The target was a cupin type-2 domain-containing protein from Debaryomycetaceae.

Target sequence: MMKFVEHKSHNLAPPKRYISGFDNQGRSIINELIDPDIKWTDVSNDSNEHSGQFSLVYATKGFPIDISESNDINFYKKSLQNGVSITIPGGSVMRVVDMAPGSTSPMHRTTSIDYGIVLQGQVEAIMDSGDSVLLNKDDIFVQRGTMHAWRNTSATDYARMIYILISSKPLEVDGKALREDLGGVNGVPRNE

Starting nanobody, numbered sequentially along the chain: QVQLQESGGGLVQAGGSLRLSCAASGSISIILSAGWYRQAPGKQRELVAVIASRNTYYADSVKGRFTISRDNAKNTVYLQMDSLRPEDTAVYYCNAYIYYSRTGSYWGQGTQVTVSS

In silico complex, binder last:
Amino acid sequence: MMKFVEHKSHNLAPPKRYISGFDNQGRSIINELIDPDIKWTDVSNDSNEHSGQFSLVYATKGFPIDISESNDINFYKKSLQNGVSITIPGGSVMRVVDMAPGSTSPMHRTTSIDYGIVLQGQVEAIMDSGDSVLLNKDDIFVQRGTMHAWRNTSATDYARMIYILISSKPLEVDGKALREDLGGVNGVPRNE
Amino acid sequence: QVQLQESGGGLVQAGGSLRLSCAASGSISIILSAGWYRQAPGKQRELVAVIASRNTYYADSVKGRFTISRDNAKNTVYLQMDSLRPEDTAVYYCNAYIYYSRTGSYWGQGTQVTVSS
């Protein structure tokens, strides 16, 4: 079960998220049943130090996505109730991440394609090979199931990322699958 | 245990130069990326420069005067500071992401830079 907390970023207002829907005649509307105010959970490292906050802003299972009878919305509501890992096997996750000042995530890997966009601040993507790149606001990073860490380079301000994570097959290297390894990331469940 | 050690600080006249060094302890700890930060009395710690493998960043206040670099053979990160001004007076801190033994981000204890007019 997800433990929702207050938004902590002193320098960033929380974004709102709107979801579309349908009226009784099948015309397009804005869905009023899901609160545009997104909900936040705390994330910490393997030393239990606060590293930031996550907000699960949508989630789906299966492709093509079944939007009939609000099945996708109902899956998202259950995901909020039960909690989800960084990714959903066979599905997708949209997540906003506020990274605490000076924080660095543990090295971790998910079996997914992740479209990551810097919404505020500067972050560094660090690969386990030592390869790395600085990303500024509006920069895009496409994570392809790679072992990586994220660093917020500001000593004083939160940075914000948005991720869309789409389940992938694990890459096989020398006959071994590179599976989910969340390392010391705390505040989300594991898929296996 | 991994520790970062800054050196090279001191007193210098305006217009002068200093070179700061930041070294990780232990022969097997590898600096993957690093940054220099500074904190003047009564002010917040601010980012000065960051070196990643693919690009670098400099704060606007130091662009063209400071150069961050690293020597992988020595596992050391440098900040060359030229055309120093009194407003550069601060304690300078190294922060580095280190991989291999205990992976994570580490701070040094700081080195004082004082620029006299």

All structures and effects described here were computed, and none was measured by experiment.

## Candidate 1: L32Q/T103V

L32Q/T103V was predicted to be damaging relative to the starting design, which remained the reference. In CDR1, Gln32 lay against the target's Ile126 and Gly130 as leucine had, but a polar amide may suit that nonpolar patch less well. In CDR3, Val103 gave up threonine's faint contact with target Met107. The framework's Tyr37 also stopped packing against target Thr153.

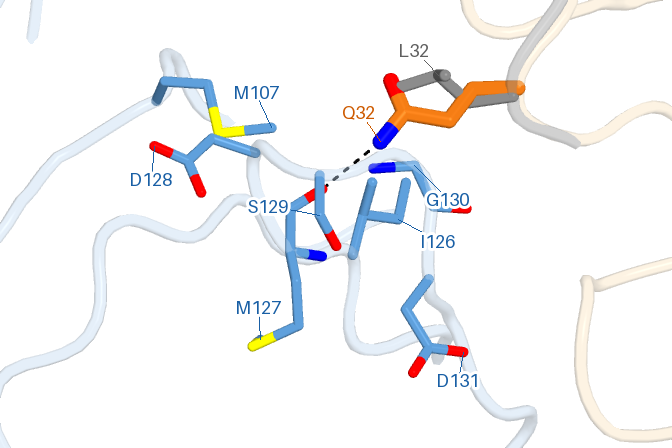
L32Q near target Ile126 and Gly130, with the old side chain in gray, the new one in orange and target residues in blue. Dashes in these pictures mark polar contacts in a single prediction; the description keeps to bonds found in a majority of the models.

## Candidate 2: S33Y/T56I/Y57A/N95I

With S33Y/T56I/Y57A/N95I, the modelled interface deteriorated sharply, and the binder could not be placed reliably. In the reference, Ser33 hydrogen-bonded to target Glu124, Asn95 hydrogen-bonded to target Arg151, and Tyr57 rested against target Gln122. Isoleucine cannot form side-chain hydrogen bonds, alanine has little reach, and tyrosine needs far more room than serine. Any of these could have contributed.

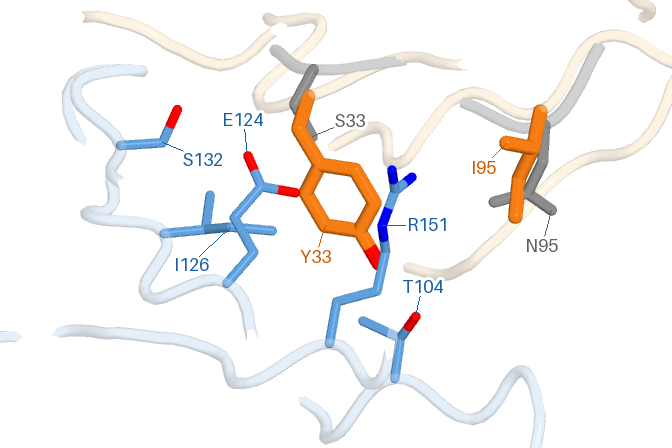
S33Y and N95I, laid onto the reference pose near target Glu124 and Arg151.

## Candidate 3: A34Y/R102H

A34Y/R102H was expected to hurt badly. The binder's Ala34 had only grazed target Arg151, and tyrosine found no lasting partner; neither did arginine or histidine at 102. Elsewhere, the binder's Val50, Ala52 and Tyr97 lost contact with target Thr153, Val133 and Met107, respectively, although Tyr97 gained Arg151. A bulky ring at 34 may have disturbed its neighbours.

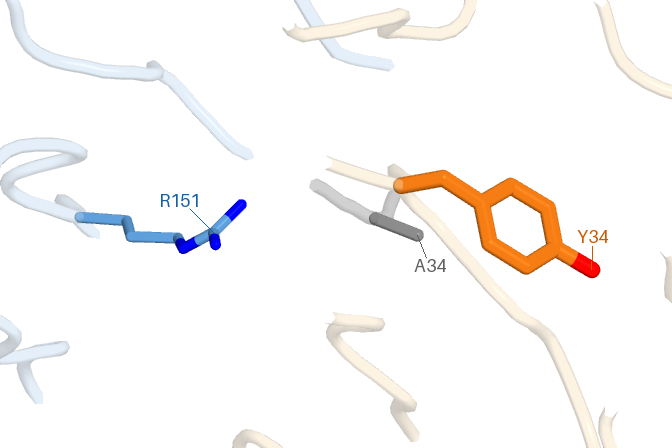
A34Y beside target Arg151.

## Candidate 4: I28N/T103G

The modelled interface improved with I28N/T103G, and this candidate became the reference. Binder position 28 stayed clear of the target. Gly103 brushed target Pro106 where threonine had brushed Met107, and the binder's Ser105 came to rest against target Thr104. Glycine permits backbone angles that threonine disfavors, so CDR3 may have settled more easily, but these modest contact changes did not establish the cause.

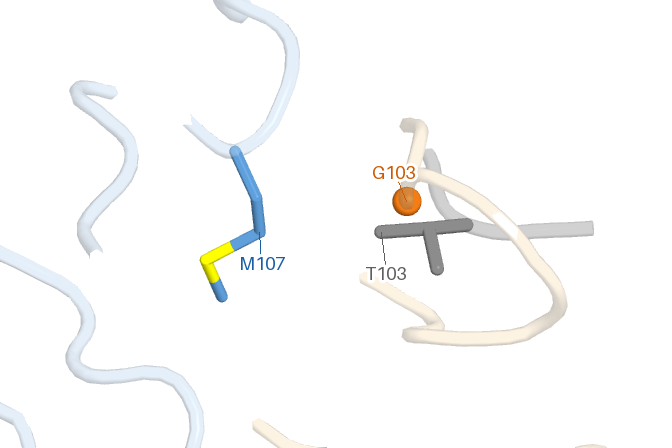
T103G near target Met107.

## Candidate 5: G35T/S53V/Y97F/G104A

G35T/S53V/Y97F/G104A was predicted to be highly damaging. Two edits removed hydroxyl groups. In CDR2, Val53 lost serine's hydrogen bond to target Asp131 and part of its bonding to Ser132. In CDR3, Phe97 lost tyrosine's bond to the backbone of target Ser105, along with contact with Met107 and Ala149. The binder's Thr35 and Ala104 contributed little, and its Gln44 and Arg45 left the target's Thr156 and Ala155. The lost polar contacts were a plausible cause.

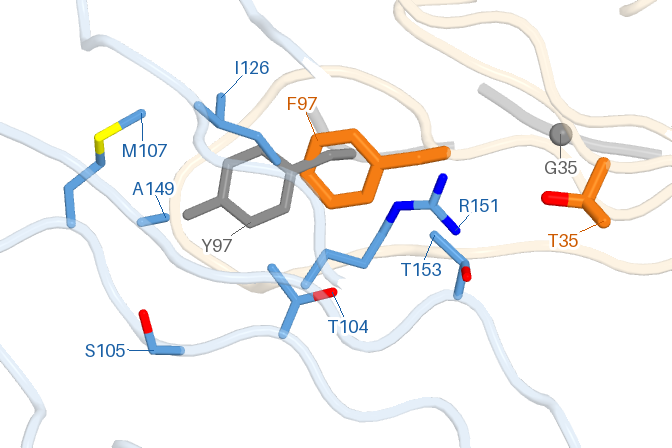
Y97F and G35T among target Ser105, Met107, Ile126 and Arg151.

## Candidate 6: S33T/A52T/Y99L/R102P

S33T/A52T/Y99L/R102P was predicted to be tolerated, without displacing the reference. The binder's Thr33 kept the hydrogen bond to target Glu124 and added packing with Ile126, but lost a bond to Arg151. Thr52 extended alanine's contacts to target Glu124 and Leu134 and bonded to the Ser132 backbone. Against this, Leu99 retained little of tyrosine's contact with target Met107 and Asp128, and Pro102, lacking an amide hydrogen, lost the backbone bond to Met107. Gains and losses may have cancelled.

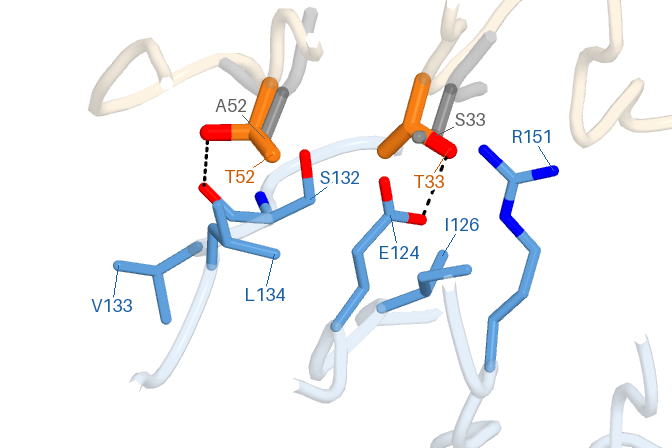
A52T and S33T beside target Glu124, Ile126, Ser132 and Leu134.

## Candidate 7: L32D/A52S/N55I/R102E

L32D/A52S/N55I/R102E was expected to hurt severely, and no dependable binding arrangement emerged. The binder's Leu32 had covered target Ile126 and Gly130, so aspartate would put a negative charge on a nonpolar patch near the target's acidic Asp131. Ile55 could not supply asparagine's side-chain hydrogen bond to the backbone of target Leu134. Their effects could not be separated from those of the other edits.

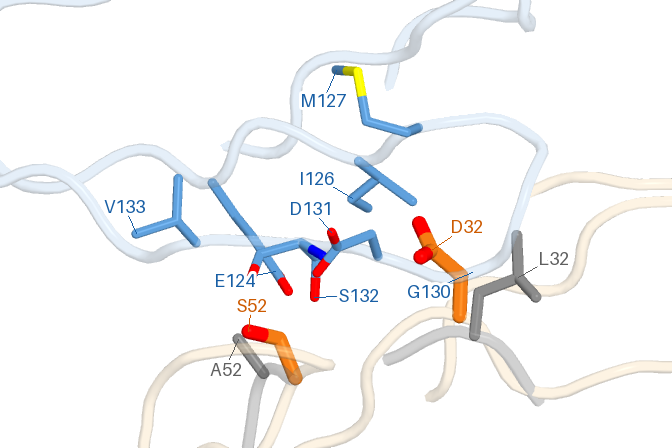
L32D and A52S, laid onto the reference pose near target Ile126, Gly130 and Ser132.

## Candidate 8: I30S/R102P

I30S/R102P left the modelled interface about as good as before, and the reference was kept. Neither residue at binder position 30 engaged the target. Proline at 102 again removed the backbone bond to target Met107 and the contact with Gly183, suggesting that these interactions mattered little.

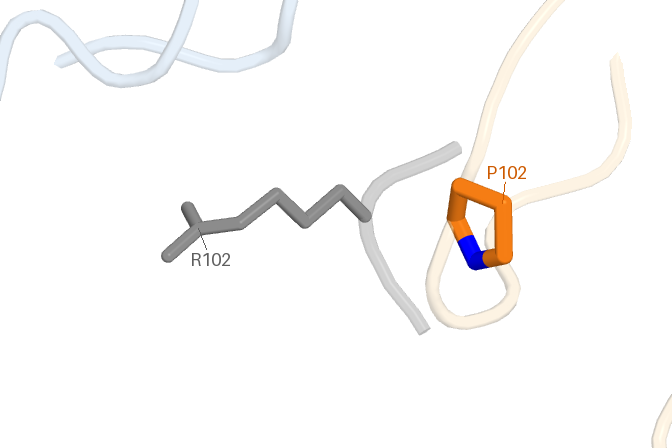
R102P with the reference binder laid onto the new pose, and no target residue close enough to be drawn.

## Candidate 9: S33H/Y97L/R102Q/S105G

The modelled interface deteriorated greatly under S33H/Y97L/R102Q/S105G, and the binder shifted on the target. Its Tyr97 had spanned target Thr104, Met107, Ile126 and Ala149, whereas leucine reached only Ile126. His33 still bonded to target Glu124 but not to Arg151, while Gln102 and Gly105 made only glancing contacts. Losing the broad aromatic surface at 97 may have loosened the fit.

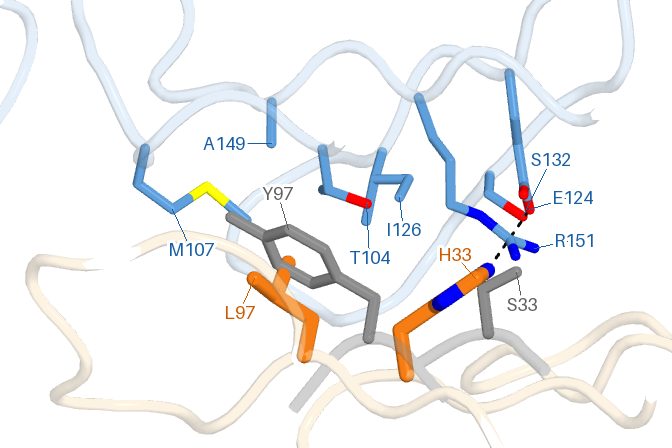
Y97L and S33H among target Met107, Glu124, Ile126 and Arg151.

## Candidate 10: S33R/A52M/Y97R/Y99R

S33R/A52M/Y97R/Y99R was predicted to be very damaging, leaving the binder's position uncertain. Arginine might seem a natural partner for the target's Glu124 or Asp128. However, the binder's small Ser33 had also bonded to target Arg151, which would repel it, and both tyrosines had lain against the nonpolar target Met107. Methionine at 52 may also have crowded target Ser132 and Val133.

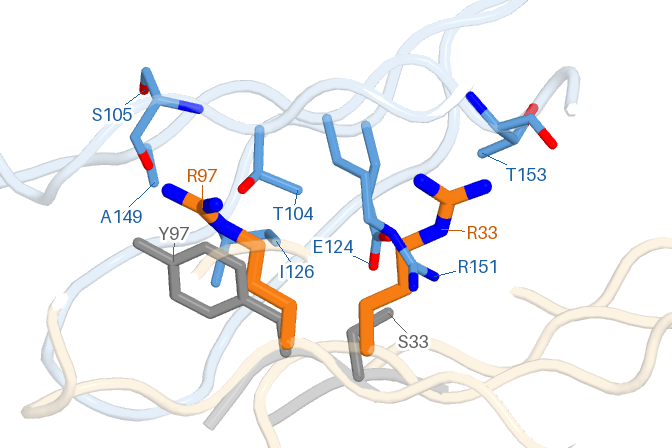
Y97R and S33R, laid onto the reference pose near target Glu124, Ile126 and Arg151.

## Candidate 11: A34D/R54H/N95E/G104N

A34D/R54H/N95E/G104N was expected to hurt. The binder's Asp34 and Glu95 both formed salt bridges with target Arg151, but Asp34 also sat close to the like-charged target Glu124. His54 reduced arginine's salt bridge with target Asp131 to a hydrogen bond, and Asn104 made no lasting contact. In CDR1, Ser33 lost its bond to target Glu124, and Leu32 lost its packing. The new salt bridges apparently did not repay these costs.

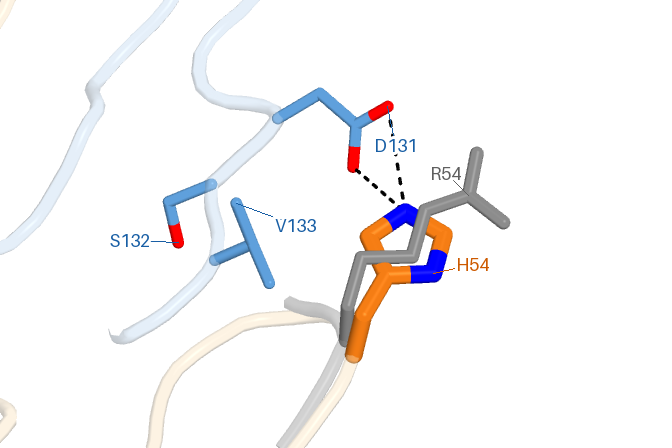
R54H beside target Asp131, Ser132 and Val133.

## Candidate 12: S33D/R54N/N55M/Y99H

After S33D/R54N/N55M/Y99H, the modelled interface deteriorated drastically, with no trustworthy placement. Aspartate at binder position 33 would face target Glu124, inviting repulsion where serine had formed a hydrogen bond. Asn54 lacked the charge for a salt bridge with target Asp131, and Met55 could not donate asparagine's bond to the Leu134 backbone. Polar contacts in both CDR1 and CDR2 were thus at risk together.

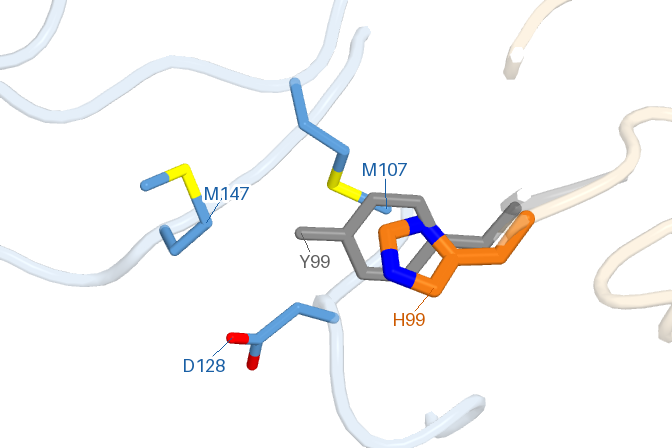
Y99H, laid onto the reference pose near target Met107 and Asp128.

## Candidate 13: V50G/Y57N/Y97D/Y99H

V50G/Y57N/Y97D/Y99H was expected to do great harm, and the complex could not be modelled with confidence. Every edit made a contacting side chain smaller. Glycine removed the valine that had met target Leu134 and Thr153, while Asp97 put a charge where a ring had covered target Met107, Ile126 and Ala149. Too much nonpolar surface was probably lost.

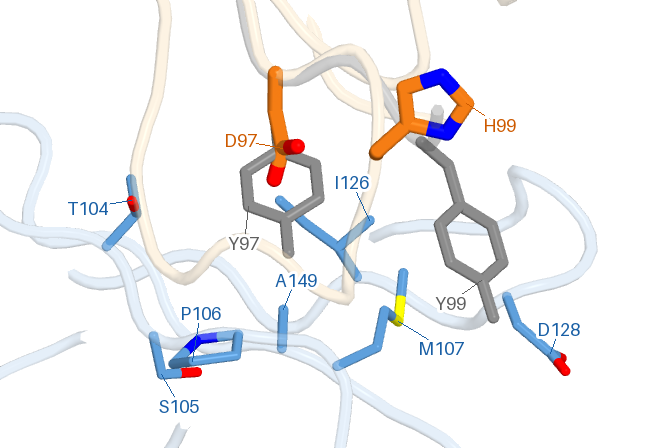
Y97D and Y99H, laid onto the reference pose near target Met107, Ile126, Asp128 and Ala149.

## Candidate 14: L32A/S33T/A52T/Y99L

L32A/S33T/A52T/Y99L was predicted to be advantageous and became the reference, carrying I28N/T103G forward. The binder's Ala32 gave up target Ile126, kept Gly130 and gained a backbone hydrogen bond to Ser132. Thr33 now covered Ile126 while retaining the bonds to target Glu124 and Arg151. Thr52 added contact with target Leu134, and Leu99 lay against target Asp128 and Gly130. The binder's Ser105 also gained a bond to target Arg151, although Ser53 lost a backbone bond to Ser132.

Candidate 6 had shared three of these edits, but kept Leu32 and carried Pro102. A smaller residue at 32 may have let its neighbours fit better, though no candidate isolated that edit.

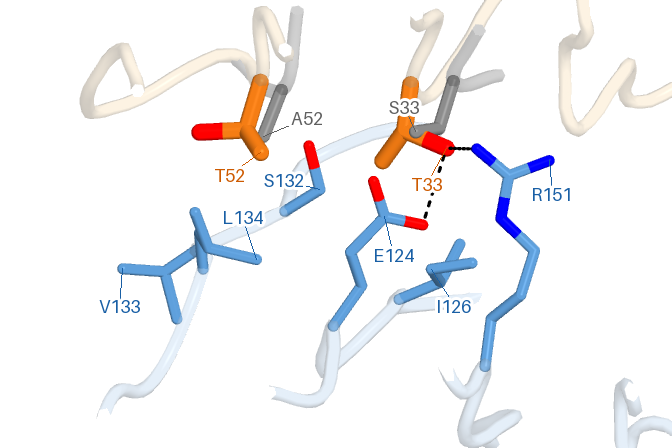
A52T and S33T among target Glu124, Ile126, Ser132, Leu134 and Arg151.

## Candidate 15: A34V/Y57R

A34V/Y57R was predicted to be damaging. Arg57 kept tyrosine's contacts with target Gln122 and Leu134 and added hydrogen bonds to Gln122 and Asn136, while Val34, like alanine, only skimmed target Arg151. In CDR3, however, Arg102 and Ser105 lost their bonds to the target's Met107 backbone and Arg151. The contacts at the edited positions did not explain the decline.

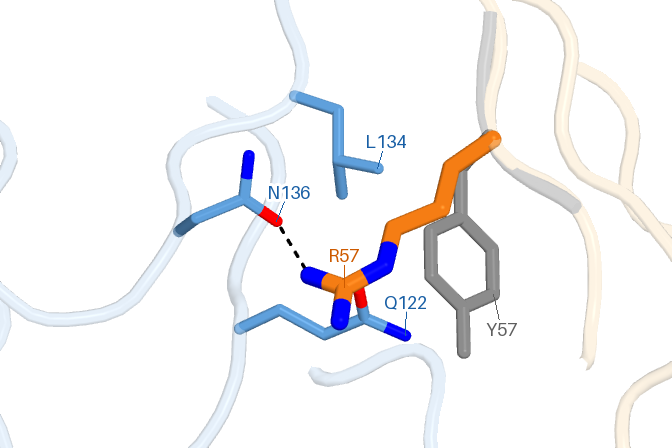
Y57R beside target Gln122, Leu134 and Asn136.

## Candidate 16: T33S/Y57M/A96F/L99M

With T33S/Y57M/A96F/L99M, the modelled interface deteriorated. The binder's Ser33 kept its hydrogen bonds but, without threonine's methyl group, no longer packed against target Glu124 and Ile126. Met57 lost target Gln122, Phe96 added no firm contact, and Met99 gained target Met107. The binder's Tyr97 also left target Ala149, and Ser105 lost its bond to Arg151. These scattered losses seemed to outweigh the gains.

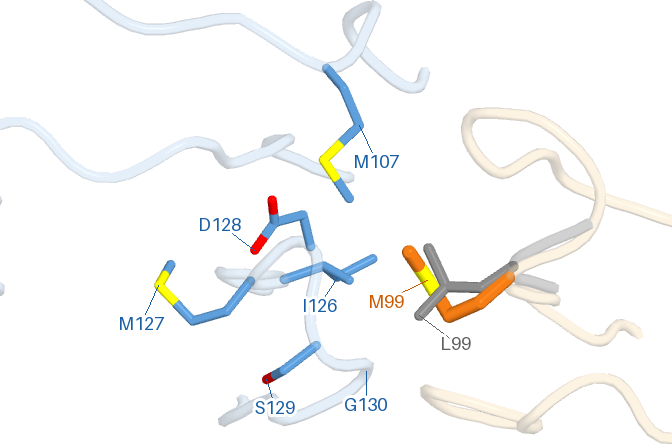
L99M near target Met107, Asp128 and Gly130.

## Candidate 17: A32I/N95Y/L99W/S105R

A32I/N95Y/L99W/S105R was expected to hurt considerably, and the prediction settled on no reliable complex. All four side chains grew. The binder's Ala32 and Leu99 had both touched target Gly130, where isoleucine and tryptophan might crowd each other. Asn95 and Ser105 had both bonded to target Arg151, which would now face a bulky ring and a like charge.

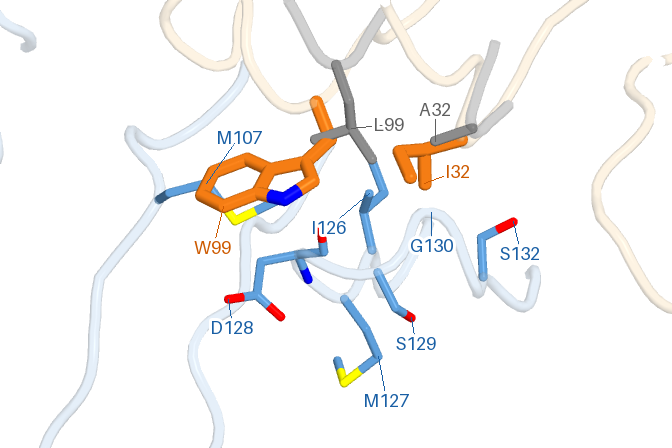
L99W and A32I, laid onto the reference pose near target Ile126, Asp128 and Gly130.

## Candidate 18: T33N/S53T/Y97T/L99N

T33N/S53T/Y97T/L99N was predicted to be severely damaging, with the binder's placement again in doubt. Thr97 was probably too short to span the target's Thr104, Met107, Ile126 and Ala149, and the asparagines at 33 and 99 offered less nonpolar surface than the residues they replaced. Thr53 kept a hydroxyl but added a branch beside target Asp131 and Ser132.

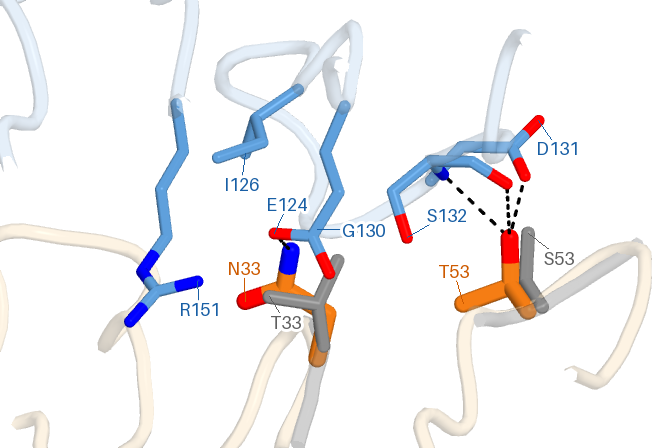
S53T and T33N near target Glu124, Asp131, Ser132 and Arg151.

## The resulting design

Candidate 14 was the best overall. It carried I28N/L32A/S33T/A52T/Y99L/T103G, and its confidently modelled interface was greatly improved over the start.

Final sequence: QVQLQESGGGLVQAGGSLRLSCAASGSNSIIATAGWYRQAPGKQRELVAVITSRNTYYADSVKGRFTISRDNAKNTVYLQMDSLRPEDTAVYYCNAYILYSRGGSYWGQGTQVTVSS

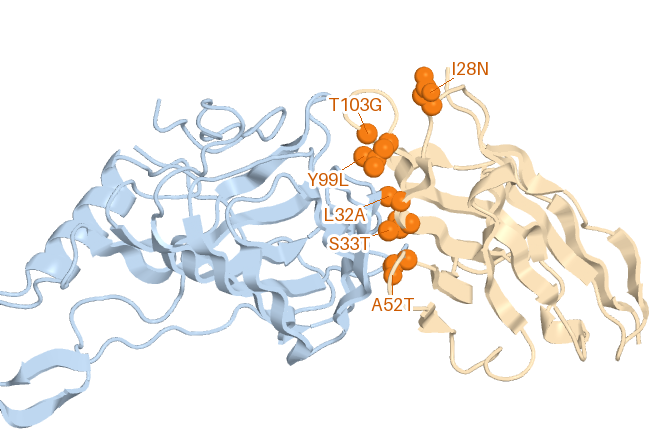
The whole final complex, with the target in pale blue, the binder in pale orange and the side chains that differ from the start as orange spheres.

## What the predictions favored

Because edits always came in groups, these preferences were inferred from patterns. The predictions favored a small hydroxyl-bearing residue at binder position 33, bridging target Glu124 and Arg151, with threonine also covering Ile126. They favored tyrosine at 97, across target Thr104, Met107, Ile126 and Ala149. Every candidate that replaced it fared far worse, even with phenylalanine.

Along the target strand from Asp131 to Leu134, the preferred CDR2 offered a compact threonine at 52, Ser53 and Asn55 for hydrogen bonds, and Arg54 for the salt bridge, flanked by Val50 and Tyr57 for packing. The best combination also placed Ala32 and Leu99 beside target Gly130, used neutral Asn95 and Ser105 to meet target Arg151, and had glycine at 103. The framework's Tyr37, Gln44 and Arg45, never edited, held the target loop from Thr153 to Thr156. Binder positions 30 and 102 appeared permissive.

The predictions argued against bulk or charge at binder positions 33 and 34, polar residues at 32, and the loss of hydrogen-bonding groups in CDR2. Added salt bridges and hydrogen bonds were not enough in candidates that lost established contacts elsewhere.